User: The target is bacterial 2-phospho-L-lactate guanylyltransferase.

Target sequence: MQATSFTYDPGTRSGSVLLDDGTPVDFDAPAFDAGGLRLLRPGQRVRIETEGEGASLRITLVTLQTL

Starting antibody Fv, numbered sequentially along each chain: VH: EVQLVESGGGLVQPGRSLTLSCGASGFDFYLSIMHWVRQAPGKGLEWVSGILSFAGLIGYADSVKGRFIISRDNAKNSLYLHMRSLTAEDTALYYCAKERDGPSTSELPIAYWGQGTLVTVSS VL: QSVLTQPPSVSAAPGQKVAISCSGSTSIIASNGVSWYQQFPGTAPKLLLYDNSKRPSGIPDRFSGSKSGTSATLGITGLQTGDEAVYFCSTRAGSVTYFLFGGGTKLTVL

Here is the predicted structure of the unmutated complex.
Amino acid sequence: MQATSFTYDPGTRSGSVLLDDGTPVDFDAPAFDAGGLRLLRPGQRVRIETEGEGASLRITLVTLQTL
Amino acid sequence: EVQLVESGGGLVQPGRSLTLSCGASGFDFYLSIMHWVRQAPGKGLEWVSGILSFAGLIGYADSVKGRFIISRDNAKNSLYLHMRSLTAEDTALYYCAKERDGPSTSELPIAYWGQGTLVTVSS
Amino acid sequence: QSVLTQPPSVSAAPGQKVAISCSGSTSIIASNGVSWYQQFPGTAPKLLLYDNSKRPSGIPDRFSGSKSGTSATLGITGLQTGDEAVYFCSTRAGSVTYFLFGGGTKLTVL
């Protein structure tokens, strides 16, 4: 699934992404670390892996989109 | 220091068009969510429109959808509201507004406001 | 009709405390952080609280906030005559470019 990076806190290694409809979804340090990135900047296109649906949607991995 | 300065308000007849401008400084304009919020005389706040450039996202209140267009010029750090088909119900003080910066979406409410520009729609 | 509902007015004496409610649907209030604004006549709104209870720098701790279920509350203690203003609640509505405001509550300090 693709999204756009919105916020990132390097101190906690957590942040949020925007789905294409503008819905924000948070990610935690384990999800960030699983993607192997050093940092994220606002506006970067990312690939996310998720579990659950709707209000239970949870990001398990965030990384840069490889083209 | 964040500064927001609205202009372009005035007296217009119903059915006419008007463009509001907001000059912005003291922050990274491209990365910020910007809004227009209006307040009719003696009434509450009404969110009108919001824009986030890097995500290609724009929102409008139902009351203005199809009549108003929000836009921005990132090179000039300027936000615009193009208003068409104005009615007396659009009479209000129009604020340019910026969200707070922060590490999560829950920490990004609207936090900075201009002084507003008055639009009066009257025949 | 505002999607966020506030009482139109509240009042209390100087030195007392007051609570201002803001209610909405589960998809709005329960799912999103609530912010609060203070507006004096002839001035722009000022951010008092965000993320339900967090205070920006410069806001005294006699302003407090909480959220339970579909209702958020602004609490003000040690009321002063200078606290007379209109107070608005606000939250996101789905996409990050969308916001909602409550109808506002006029506080009178008598």

Advisor: All structures and outcomes here are computed predictions, with no binding measurements behind them.

User: With H: and L: marking the binder's heavy and light chains, and target residues unprefixed, what is your verdict on L to V at position H:57, T to H at H:105 and V to T at L:96: help, hindrance or neither?

Advisor: A large predicted hindrance. Originally H:L57 meets G22, H:T105 meets F6, and L:V96 lies against F6, L18 and P24, with a backbone hydrogen bond to G22. The candidate cannot be placed reliably, so no single replacement takes the blame.

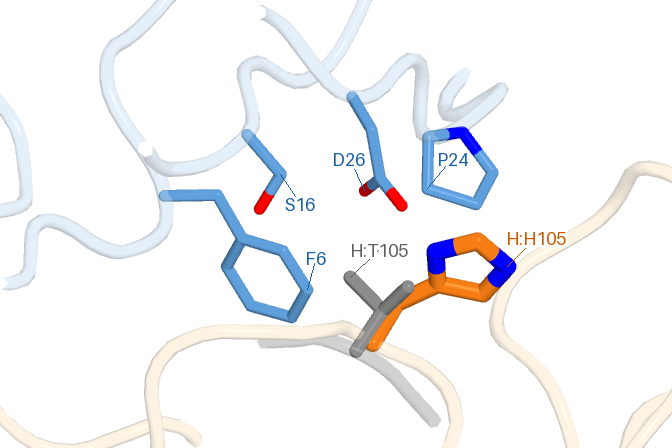
T to H at H:105, with the old side chain gray, the new one orange, and target F6, S16, P24 and D26 blue. These views use one predicted model apiece and draw its polar contacts as dashes; the text goes by what most predictions agree on, which may be fewer bonds.

User: How would binding shift with A to I at position H:55, P to N at H:103 and T to N at H:105?

Advisor: It is predicted to weaken sharply. In the incumbent, H:A55 grazes L18, H:T105 meets F6, and H:P103 rests on D9 while its backbone hydrogen-bonds to T7. No dependable arrangement emerges to show what the new residues do.

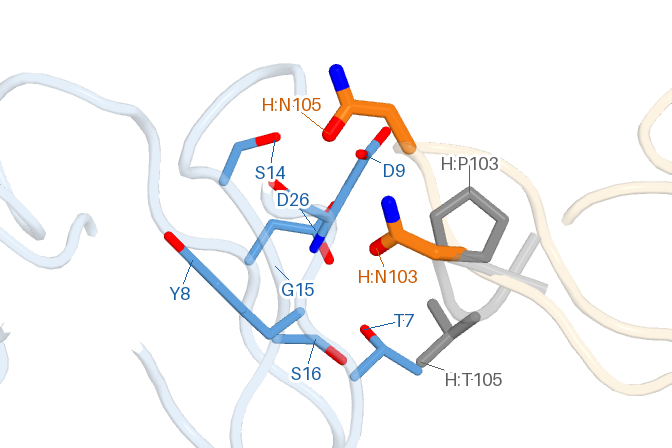
P to N at H:103 and T to N at H:105, near target T7, Y8, D9 and S16.

User: Is a candidate with I to V at position H:33 and L to I at H:52 stronger or weaker than the incumbent?

Advisor: Weaker, by prediction. Both original residues touch F6, and the candidate's placement is uncertain. Since the replacements stay hydrophobic, shape may matter around that ring.

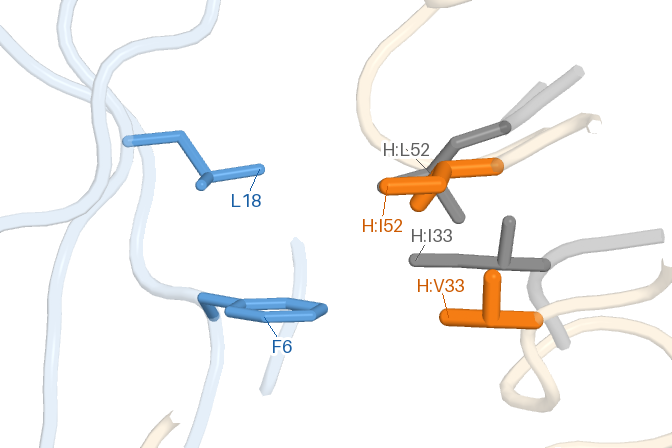
L to I at H:52 and I to V at H:33, with target F6 and L18.

User: Can I order G to L at position H:102 and V to S at L:96 without losing binding?

Advisor: No, predicted binding drops steeply. H:G102 only brushes T7, whereas L:V96 covers F6, L18 and P24. A small, polar serine plausibly suits that nonpolar patch poorly, but without a trustworthy pose, the added leucine is also suspect.

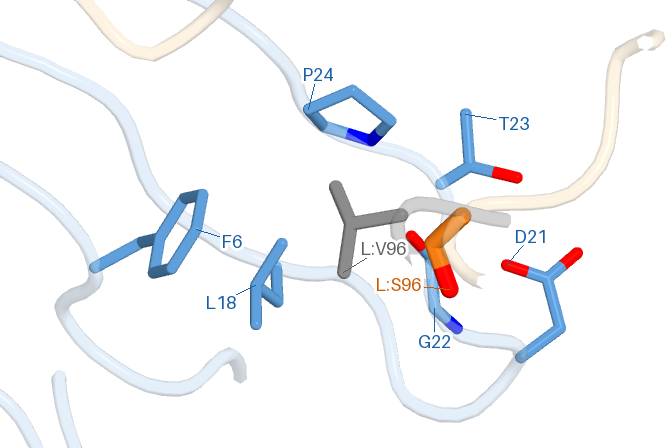
V to S at L:96, with target F6, L18, G22 and P24.

User: Do G to N at position H:102, P to L at H:103 and L to V at H:108 help, hinder or neither?

Advisor: They hinder greatly in the prediction. In the incumbent, this third heavy-chain binding loop reaches T7 and D9, with H:L108 against F6. Valine may be too short there, though the candidate's contacts are unresolved.

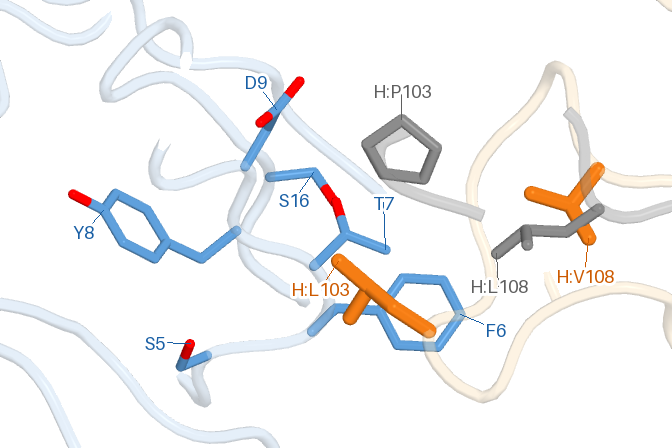
P to L at H:103 and L to V at H:108, with target F6, T7 and D9.

User: How would binding respond to L to N at position H:31 and P to F at H:103?

Advisor: It is expected to stay about level. H:N31 meets P42 more fully than leucine does. H:F103 adds Y8 while keeping D9 and the hydrogen bond to T7, which uses the backbone and so needs no proline. However, L:V96 loses F6. Neither replacement is kept.

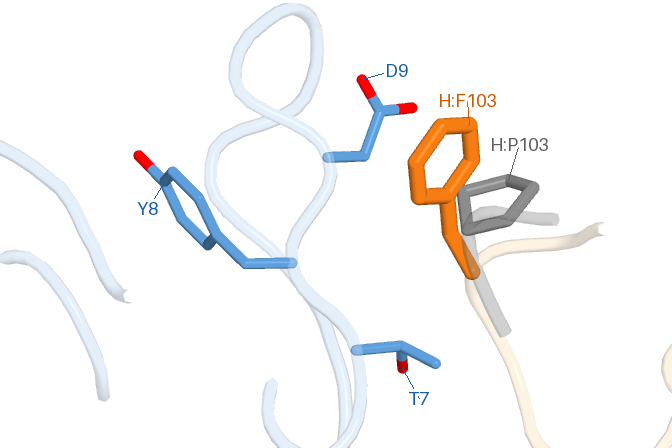
P to F at H:103, with target T7, Y8 and D9.

User: Do I to L at position H:33 and T to V at H:105 make a stronger or weaker binder?

Advisor: Stronger, as modelled, and this becomes the incumbent. H:V105 keeps F6 and adds P24, while H:L33 has no stable contact and L:V96 slips off F6. Valine trades threonine's hydroxyl for a methyl, which probably suits its two nonpolar neighbors, although its effect is not isolated.

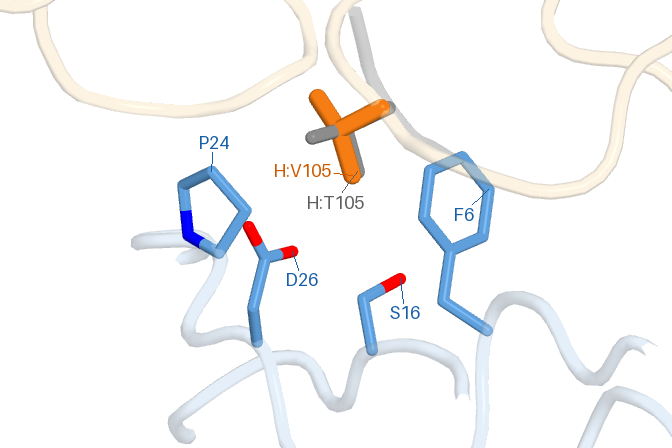
T to V at H:105, with target F6, S16, P24 and D26.

User: Can I safely order D to N at position H:101, V to I at H:105 and Y to D at L:98?

Advisor: Yes, predicted binding holds about steady. H:I105 touches F6 and P24 as valine does, suggesting room for another carbon, and L:V96 regains F6. The other two positions make no lasting contact before or after. The incumbent stays.

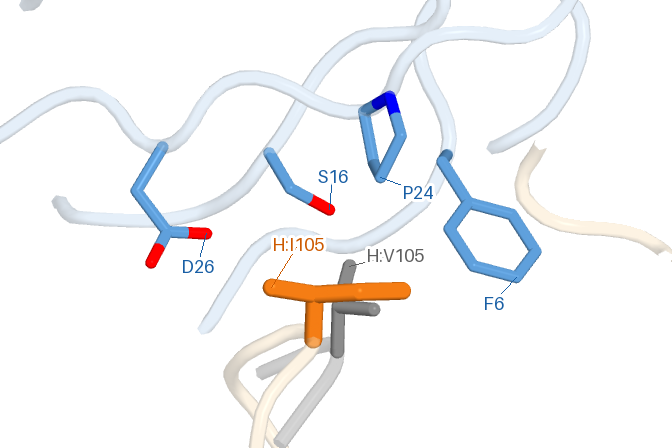
V to I at H:105, with target F6, S16, P24 and D26.

User: What is your verdict on Y to G at position H:30 and L to N at H:108?

Advisor: A predicted hindrance. Neither residue at H:30 engages the target consistently. H:N108 gives up leucine's contact with F6 and merely skims T7, though L:V96 recovers F6. Putting a polar amide beside the ring is a likely cost, but glycine could also loosen its own loop.

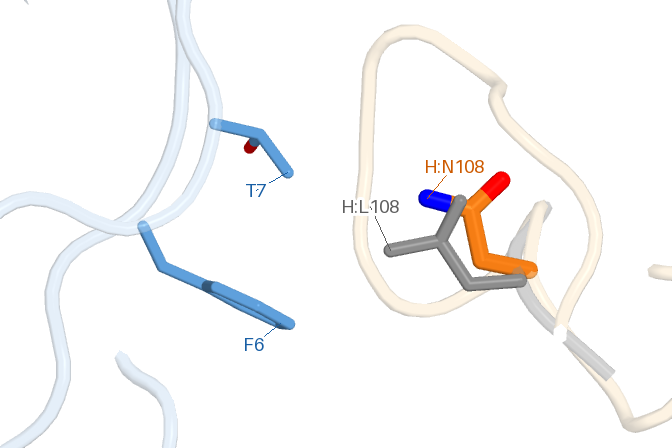
L to N at H:108, with target F6 and T7.

User: How would binding shift with L to M at position H:108, G to S at L:94 and S to L at L:95?

Advisor: It is predicted to strengthen, and all three carry forward. H:M108 keeps F6 and reaches T7, perhaps because methionine is long and flexible. L:L95 rests against D21, whereas serine meets G22, and L:S94 remains peripheral near T23 and P24. L:V96 also gains packing against F6 and G22. The credit belongs to the set.

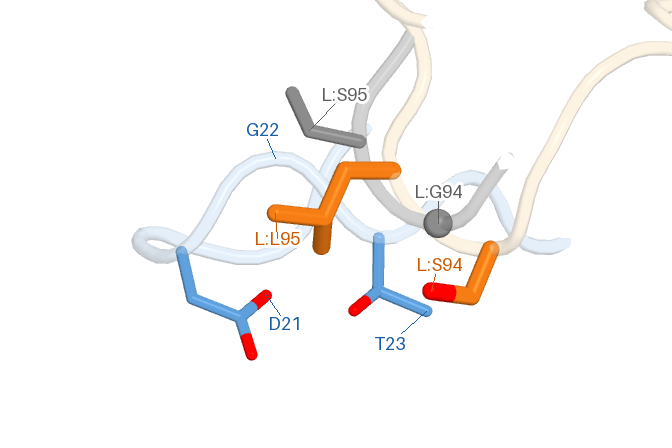
S to L at L:95 and G to S at L:94, with target D21, G22 and T23.

User: Is the candidate with L to R at position H:31, V to W at H:105 and L to V at L:95 stronger or weaker?

Advisor: Much weaker, by prediction. H:W105 keeps F6 and P24 and adds a hydrogen bond to D26, yet H:F54 loses F6. H:R31 largely leaves P42, L:95 switches from D21 to G22, and L:V96 loses its G22 packing. Bulky tryptophan may disturb the fit around F6, though the other replacements could contribute.

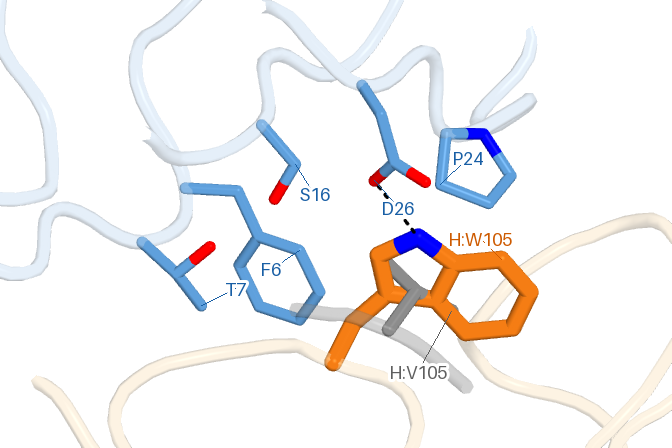
V to W at H:105, with target F6, P24 and D26.

User: Can I order S to K at position L:31 and V to I at L:96 without worrying about binding?

Advisor: Yes, binding is expected to improve, and this is the new incumbent. Position L:31 has no persistent contact either way. L:I96 retains valine's partners, F6, L18, G22 and P24, and the backbone bond to G22. Isoleucine may fill the patch better, but the unchanged contacts do not explain the gain.

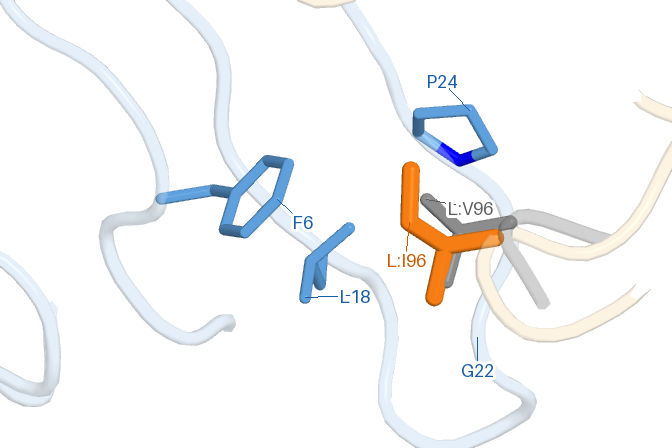
V to I at L:96, with target F6, L18, G22 and P24.

User: Are M to N at position H:108 and L to S at L:95 a help, a hindrance or neither?

Advisor: A major predicted hindrance. The hydrophobic side chains meeting F6 and D21 both become smaller and polar. Lost packing is a reasonable guess, as the candidate finds no convincing position on the target.

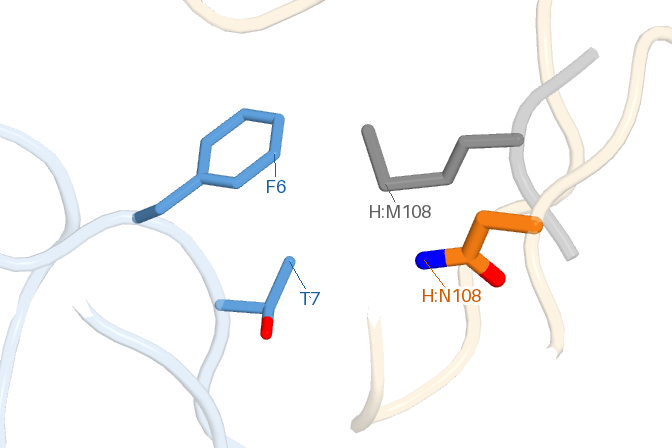
M to N at H:108, with target F6 and T7.

User: How would binding change with L to F at position H:33 and I to A at L:96?

Advisor: Modelled binding weakens greatly. H:F33 settles against F6, which leucine only grazes. L:A96 keeps P24 and the backbone bond but loses packing with F6, L18 and G22. This suggests that the bond cannot substitute for side-chain bulk, although phenylalanine may carry its own cost.

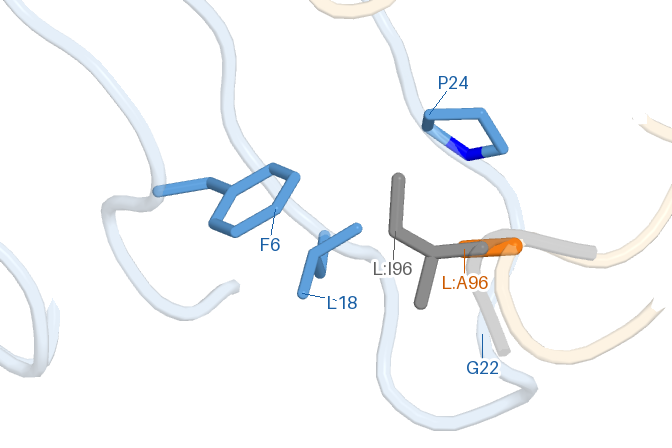
I to A at L:96, with target F6, L18, G22 and P24.

User: With M to N at position H:108, S to G at L:94 and L to S at L:95, is the binder stronger or weaker than the incumbent?

Advisor: Far weaker, as computed. H:N108 loses F6 and just brushes T7, L:S95 hardly reaches D21 and G22, and L:94 stays marginal. L:I96 also loses its G22 packing. Every candidate with H:N108 fares worse, suggesting a need for a nonpolar side chain, though that replacement never appears alone.

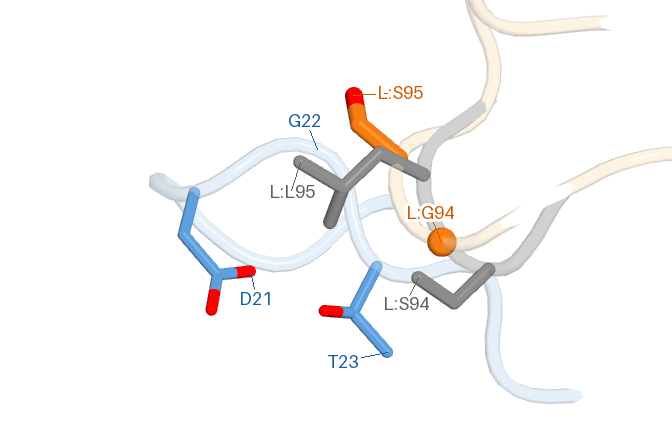
L to S at L:95 and S to G at L:94, with target D21, G22 and T23.

User: Which design is best overall?

Advisor: The predictions favor this one: VH: EVQLVESGGGLVQPGRSLTLSCGASGFDFYLSLMHWVRQAPGKGLEWVSGILSFAGLIGYADSVKGRFIISRDNAKNSLYLHMRSLTAEDTALYYCAKERDGPSVSEMPIAYWGQGTLVTVSS VL: QSVLTQPPSVSAAPGQKVAISCSGSTSIIAKNGVSWYQQFPGTAPKLLLYDNSKRPSGIPDRFSGSKSGTSATLGITGLQTGDEAVYFCSTRASLITYFLFGGGTKLTVL

It carries H:L33, H:V105, H:M108, L:K31, L:S94, L:L95 and L:I96. Its predicted binding is far better than the starting design's, with moderate confidence in the interface.

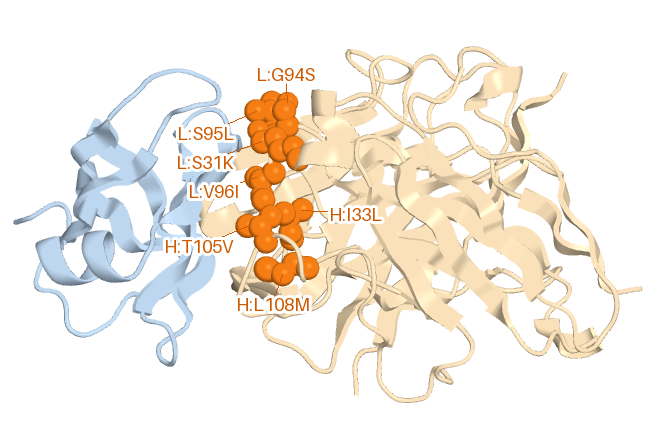
The whole final complex, with the target pale blue, the binder pale orange and side chains that differ from the start as orange spheres.

User: What does this target want from a binder?

Advisor: The predictions favor hydrophobic side chains surrounding F6: leucine at H:52, valine or isoleucine at H:105, methionine or leucine at H:108, and phenylalanine at H:54, which also reaches T4, P42 and G43. At L:96, they favor a branched aliphatic residue such as isoleucine, spanning F6, L18 and P24 while its backbone bonds to G22. Around this core, H:L57 meets G22, L:L95 meets D21, and H:P103 meets D9, where phenylalanine also appears tolerated.

They argue against small or polar residues at L:96, asparagine or valine at H:108, and histidine, asparagine or tryptophan at H:105. Because the replacements come in groups, each of these preferences remains an inference.